# Side-chain changes in a minibinder against a carrier domain

The site on this target, a carrier domain-containing protein from Bacteria candidate phyla, posed a problem of mixed chemistry. Exposed leucines and valines lay among acidic residues, so a binder had to cover a nonpolar surface while accommodating carboxylates that are costly to remove from water.

Target sequence: MRRAAGTGPAFMTDRDALLEALRAIVARVAGPTRAPAGDMGAETPLTEGGWWLDSVELLEVIVACETEFGITFEPASDLVDDAFRTLGTLAAVIQTKNPELSRA

Starting binder, 88 residues: NEEEEEESEEGAEARVAELFRLFASGRFDIEFLREALEFAENGRLFEALERIVAEYEDDDSEEARRGRRLRRLLRRLRRRSLARRAAQ

Computed backbone of the complex, before any changes:
């Protein structure tokens, strides 16, 4: 085994796995016909200019994340504007609340 | 006196009206998210929302449909809250 420790195939990070799971949740909430084709990455906004989720859809994402990742969002500290701007910012909050998802 | 009954009833209905106002804005509002989660945990607020949404049950407007979607989501949140309390 070489020092690279990596196998030939790409190794997904815990963050990459989290982002893929989040994308799946958002796509499910938004509906299959609204899921954008092409490069939808961590920087794509959840609302204006991206997925265009409304507040009810964001609540559905929040609930799904709590179930999927075994966390509870605290309204005063976790539900801040920046937390729900993109998949990336949401992933960061989730990693803080569930340290098992933040192995880097 | 009647102040206690007034506050609990009128206060809940006023809170529902404000939640609908935030919802009708159509934009993300962190205050709306915080209020919605509180509605799921407070039985009087939840029942008031249920009553008001029921007034529009047969309405085909987008506003009425959004209200029914919010009610379904809050029912899920409330079930989650009750289940977590039962597990503790």
């Amino acid at each position: 085994m070489r020092r690279a420790a990596g196998t030939g195939p790409a190794f997904m990070t815990d963050r990459d796995a989290l982002l893929e799971a989040l994308r799946a949740i958002v796509a499910r909430v938004a509906g299959p016909t609204r899921a954008p084709a092409g490069d939808m990455g961590a920087e794509t906004p959840l609302t204006e200019g991206g997925w265009w989720l409304d507040s009810v859809e964001l609540l559905e994402v929040i609930v799904a994340c709590e179930t999927e990742f075994g966390i509870t969002f605290e309204p005063a500290s976790d539900l801040v504007d920046d937390a729900f701007r993109t998949l990336g910012t949401l992933a960061a909050v989730i990693q803080t609340k569930n340290p098992e998802l933040s192995r880097a | 006196n009647e102040e206690e009954e007034e506050e609990s009833e009128e206060g809940a209905e006023a809170r529902v009206a404000e939640l609908f106002r935030l919802f009708a804005s159509g934009r993300f509002d962190i205050e709306f998210l915080r209020e919605a989660l509180e509605f799921a945990e407070n039985g009087r607020l939840f029942e008031a929302l249920e009553r008001i949404v029921a007034e529009y049950e047969d309405d085909d407007s987008e506003e009425a449909r959004r209200g029914r979607r919010l009610r379904r989501l809050l029912r899920r949140l409330r079930r989650r809250s009750l289940a977590r309390r039962a597990a503790q």

Binding was never measured, and all structures and outcomes described here were computed.

In the starting model, binder helix 3 lay against target Leu59, Ile62, Pro75 and Leu79, and the preceding loop met target Ser55. Binder helix 5 ran along target Val56, Glu60, Val63 and Glu66. A script chose the changes, and each step was built on and compared with the best design so far.

## The target helix from Ser55 to Glu66

For the first step, R69K+L70A, the predicted binding verdict was favorable, and both changes were kept. In binder helix 5, Lys69 preserved the arginine's packing against target Val56 and its salt bridge to Glu60, while Ala70, like the leucine, only grazed the target. Elsewhere, binder Arg66 gained a salt bridge to target Asp54, and binder Phe32 and Ala36 lost contact with target Leu59. The binder may have settled differently, but neither change could be credited alone.

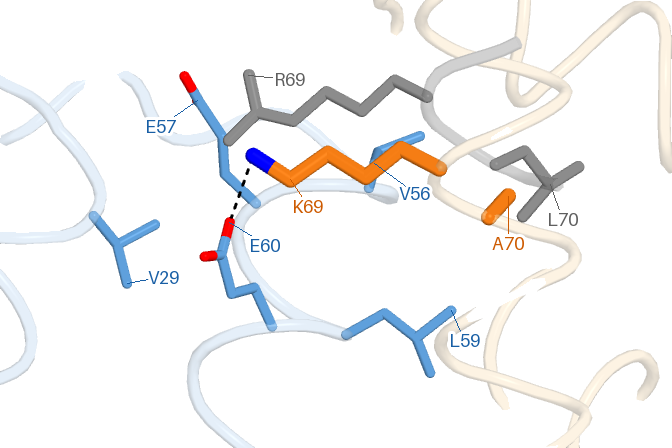
R69K+L70A near target Val56, Leu59 and Glu60, with old side chains in gray, new ones in orange and target residues in blue. Here and below, any dashes link polar atoms that lie close in one sampled model; the text goes by what most predictions agree on, which may be fewer bonds.

Introduced next, L22A+F32V improved the predicted affinity and was carried forward. Binder position 22, in helix 2, made no lasting target contact in either form. In helix 3, Val32 brushed target Ser55, where the phenylalanine had by then had no stable partner. Binder Arg27 gained a hydrogen bond between its backbone and that of target Ser55, suggesting that reduced bulk let the loop sit closer.

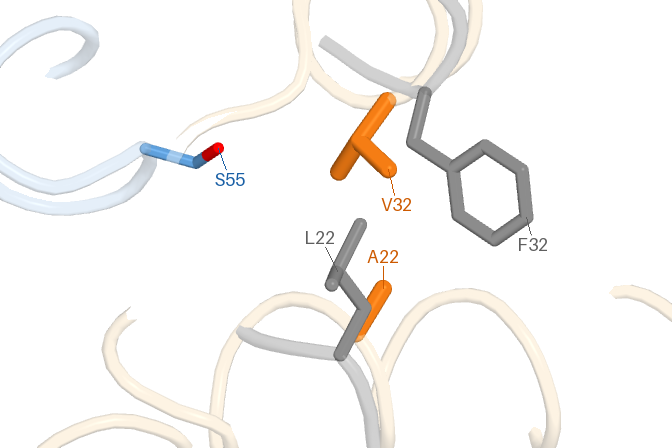
L22A+F32V, shown with target Ser55.

The A14R+L73M variant was expected to bind more tightly, and it became the best design so far. Binder position 14 stayed out of the interface, while Met73 covered the same target residues as the leucine: Leu59, Glu60 and Val63. Binder Arg80 gained hydrogen bonds to the backbones of target Glu66 and Ile71. Flexible, unbranched methionine may have fitted this surface better, although its effect was not isolated.

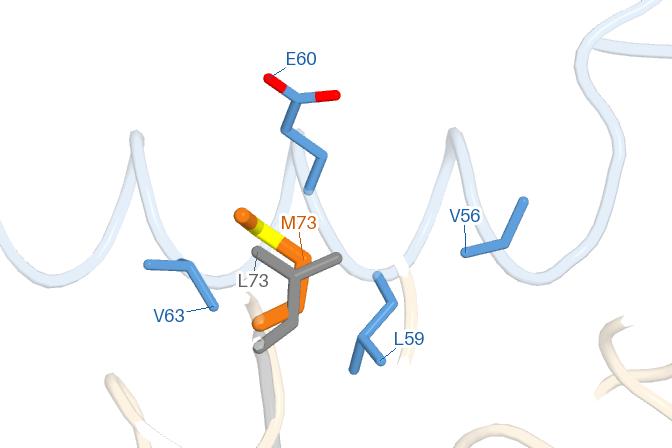
L73M beside target Val56, Leu59, Glu60 and Val63.

V32M+M73L amounted to a large downgrade in modelled binding and was dropped. Binder Leu73 retained the methionine's partners, but Met32 lost the valine's light touch on target Ser55. Backbone hydrogen bonds to that serine were lost at binder Arg27 and Asp29, and one appeared at Gly26. The longer residue at position 32 may have displaced the loop, and the return to leucine may have added to the cost.

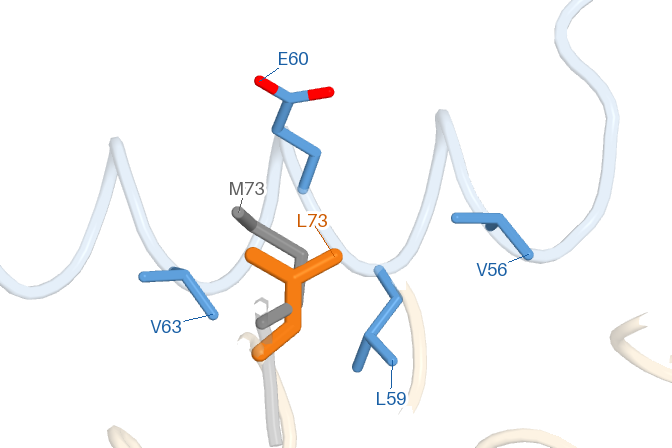
M73L beside target Val56, Leu59, Glu60 and Val63.

When E38V+M73D was made, predicted binding fell sharply, and the pair was discarded. Binder Glu38 had rested on target Pro75, and Met73 on target Leu59, Glu60 and Val63. The variant could not be placed reliably on the target, so its contacts were unknown. An aspartate facing nonpolar side chains and another carboxylate was a plausible cause.

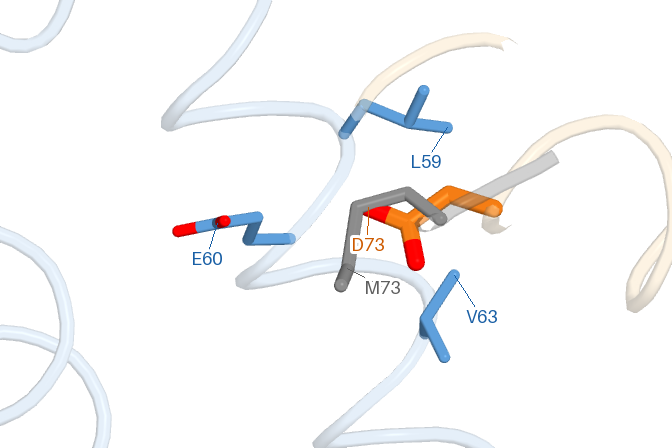
M73D, shown with target Leu59, Glu60 and Val63.

## The binder loop and the target's acidic patch

For R27E, the computed verdict was neutral, and the binder kept Arg27. Both residues bonded to target Ser55 through their main chain, which probably explained why reversing the charge mattered so little.

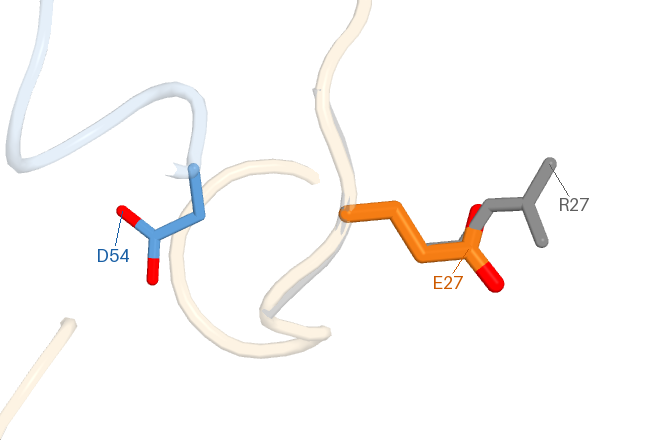
R27E near target Asp54.

Introducing E38I+K69N+R76Y severely compromised the predicted affinity, and none of the changes was retained. Binder Ile38 still lay against target Pro75, and Tyr76 added target Leu59 to the arginine's contact with Val63. Binder Asn69, short and uncharged, still reached target Val56 but lost the salt bridge to Glu60. That loss was a likely contributor, alongside reduced contact with target Ser55.

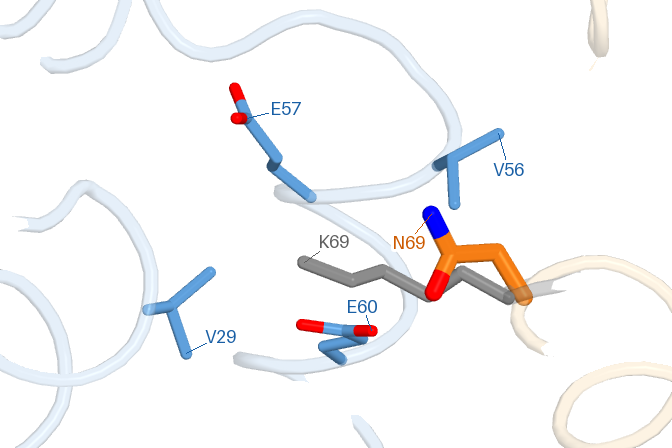
K69N near target Val29, Val56, Glu57 and Glu60.

The F28L+R84Y variant was expected to bind far more weakly and was set aside. In the binder loop, Leu28 kept target Thr47 and Leu58 but exchanged Asp54 for Ser55, while binder Tyr84 met target Thr72 as the arginine had. Binder Arg27 and Asp29 lost backbone hydrogen bonds to target Ser55, so the phenylalanine ring may have braced the loop.

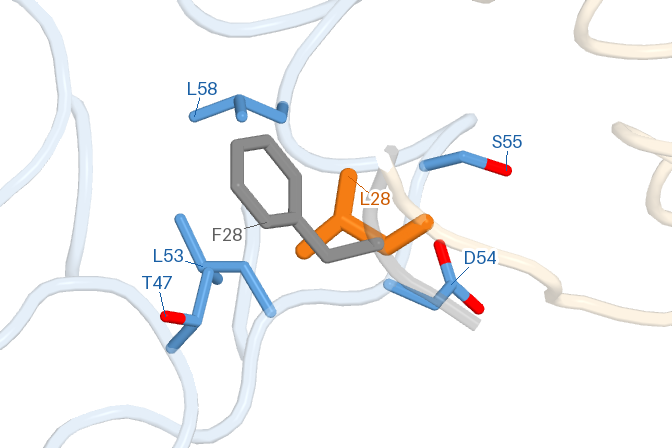
F28L among target Thr47, Leu53, Asp54, Ser55 and Leu58.

V32S+A70M counted as a neutral change for predicted binding and was not adopted. Binder Ser32 gave up the valine's marginal contact with target Ser55, and Met70, like the alanine, only skimmed target Val56 and Leu59. Neither side chain appeared to supply much direct binding.

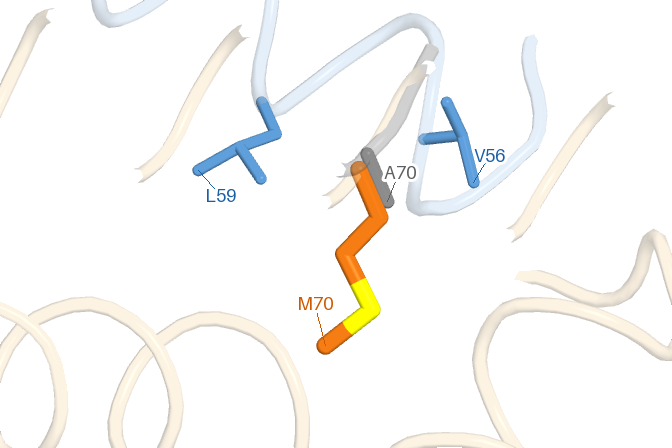
A70M near target Val56 and Leu59.

With D29S+K69Y, modelled binding went down steeply, and the pair was rejected. Binder Ser29 preserved the backbone hydrogen bond to target Ser55. Binder Tyr69 still lay against target Val56 and Glu60, but a hydrogen bond replaced the salt bridge. Together with the asparagine variant, this suggested that the acidic patch favored a positive charge at position 69.

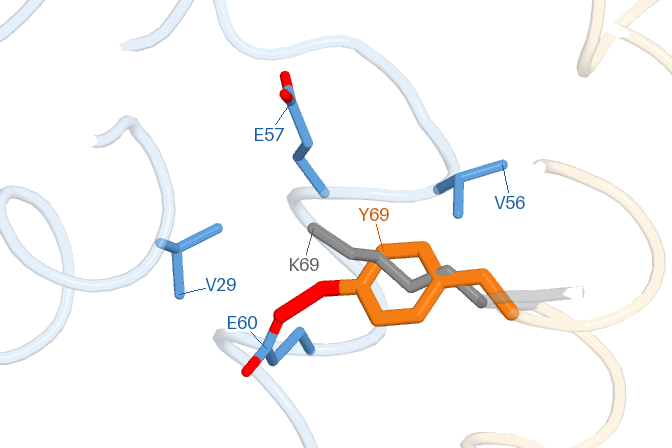
K69Y near target Val29, Val56, Glu57 and Glu60.

For F39V+E62L+K69R, the predicted verdict was favorable, and all three changes were carried forward. Binder positions 39 and 62 had no persistent target contact before or after. Where the lysine had paired only with target Glu60, Arg69 bridged Glu57 and Glu60 and hydrogen-bonded to the backbone of target Val29. Its broad guanidinium group suited this arrangement. However, the starting arginine had lacked these extra bonds and had been replaced in a favorable step, so any advantage probably depended on the surrounding changes.

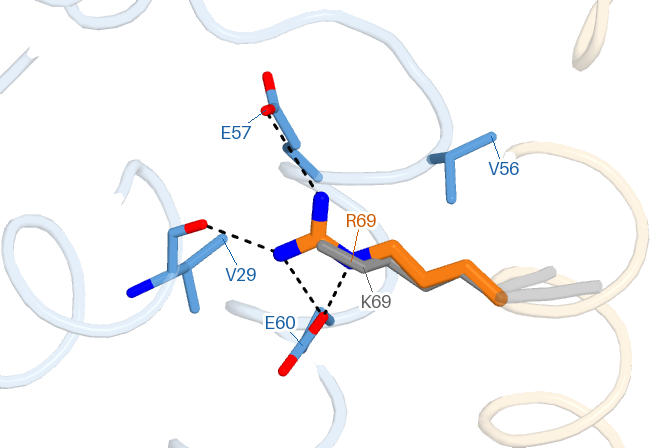
K69R near target Val29, Val56, Glu57 and Glu60.

## The nonpolar surface and the helices around it

Once introduced, F23L+R34Y greatly reduced the computed affinity and was discarded. Binder Leu23 kept target Val56 but lost the ring's contacts with Ser55 and Leu59. Binder Tyr34 still touched target Leu79, without the arginine's hydrogen bond to its backbone or packing against Pro75. Either change could have accounted for the decline.

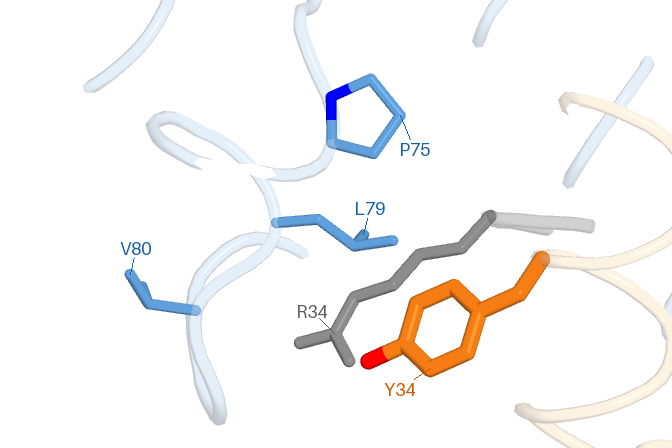
R34Y beside target Pro75, Leu79 and Val80.

The L37W+L74R variant was expected to bind much more weakly than the best design so far and was dropped. Binder Trp37 retained target Phe73, Pro75 and Leu79 and added Glu74. Binder Arg74 lost the leucine's contact with target Leu59, and binder Phe23 also parted from that residue. A charge beside the nonpolar patch, the bulk of tryptophan, or both may have disturbed the fit.

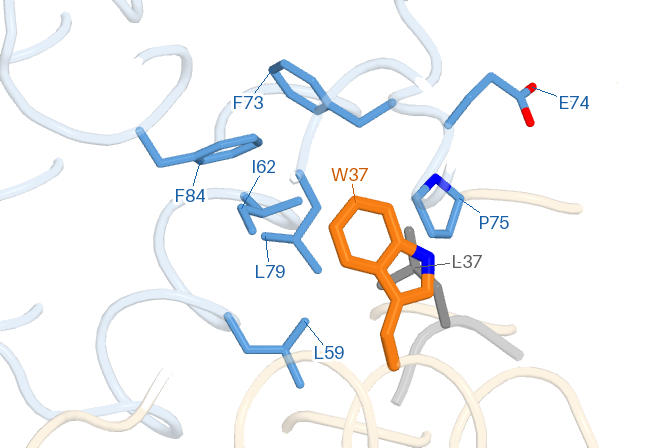
L37W near target Phe73, Glu74, Pro75 and Leu79.

A70M+M73Y was a large downgrade in predicted binding and was not kept. Binder Met70 only grazed target Val56, against which the alanine now packed. Binder Tyr73 added contact with target Val56 and a hydrogen bond to Glu60, yet binder Ile30 lost target Val80 and Asp81. Because A70M had appeared in a neutral step, the rigid ring was the likelier cause, although the background differed.

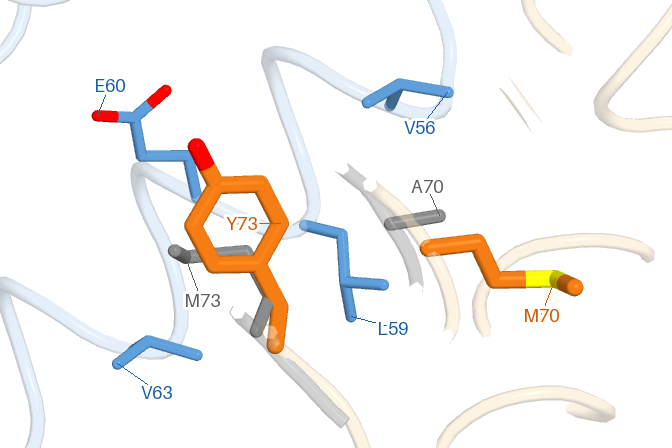
A70M+M73Y beside target Val56, Leu59, Glu60 and Val63.

When L49F was made alone, predicted binding went up, and the change was retained. Neither residue at this position in binder helix 4 made sustained target contact. Binder Arg80 exchanged its contacts with target Thr67 for a hydrogen bond to the backbone of Ile71. The contacts did not clearly explain the gain, which may have arisen from packing within the binder.

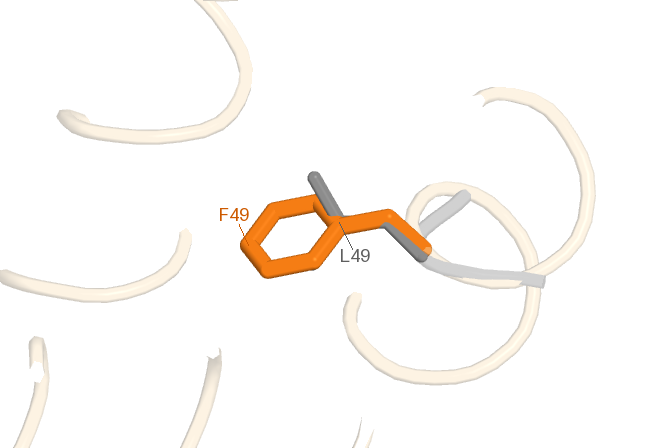
L49F, with no target residue close enough to be drawn.

For L37F+R84Y, the modelled verdict was neutral, and the pair was not adopted. Binder Phe37 added target Ile62 to the leucine's partners, while Tyr84 lost a faint contact with target Thr72. Binder Arg34 left target Pro75, and Arg80 lost its bond to target Ile71, possibly offsetting the added packing. The apparent tolerance of R84Y also pointed to F28L as the likelier cause of their earlier joint decline.

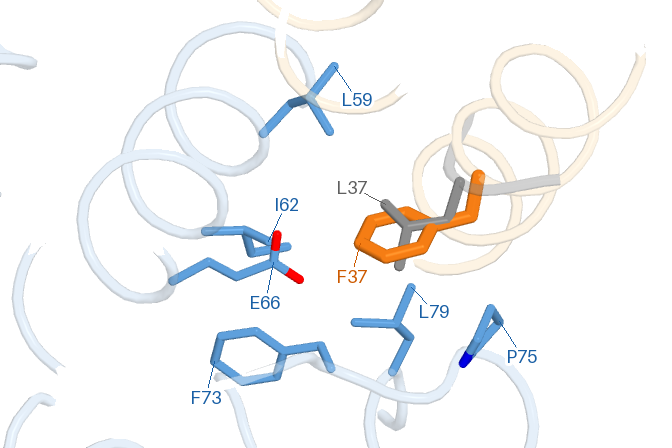
L37F near target Ile62, Phe73, Pro75 and Leu79.

## The whole interface

The best design overall emerged from the L49F step and was predicted to bind far better than the start. It carried A14R+L22A+F32V+F39V+L49F+E62L+L70A+L73M, with position 69 restored to arginine.

Final binder: NEEEEEESEEGAERRVAELFRAFASGRFDIEVLREALEVAENGRLFEAFERIVAEYEDDDSLEARRGRRARRMLRRLRRRSLARRAAQ

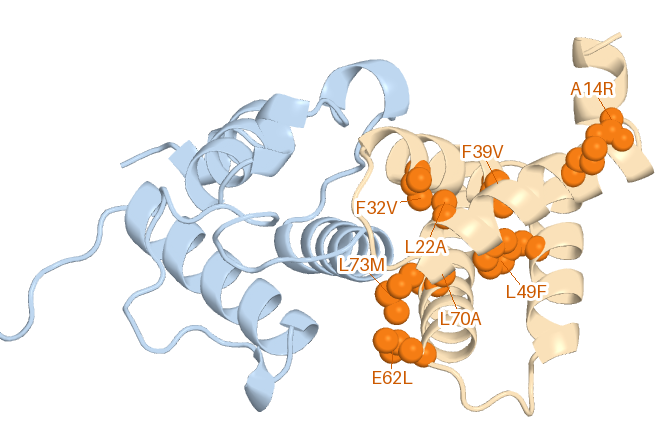
The final complex, with the target in pale blue, the binder in pale orange and side chains that differ from the start as orange spheres.

The predictions favored a nonpolar center bordered by positive charges. Binder Phe23, Phe28, Leu33 and Met73 covered the target helix, while Ile30 and Leu37 met the region around target Leu79. At the border, binder Arg66, Arg69 and Arg80 paired with target carboxylates, and binder Arg34 bonded to the target backbone. The binder loop held target Ser55 through its main chain, which left room for either arginine or glutamate at position 27.

Most changes came in groups, so the preferences at single positions remained inferences. The models favored aromatic rings at binder positions 23, 28 and 49, a small residue at 32, leucine or phenylalanine at 37, a positive charge at 69 and methionine at 73. They argued against neutralizing position 69, placing aspartate or tyrosine at 73, combining Trp37 with Arg74, or loosening the loop's hold on target Ser55.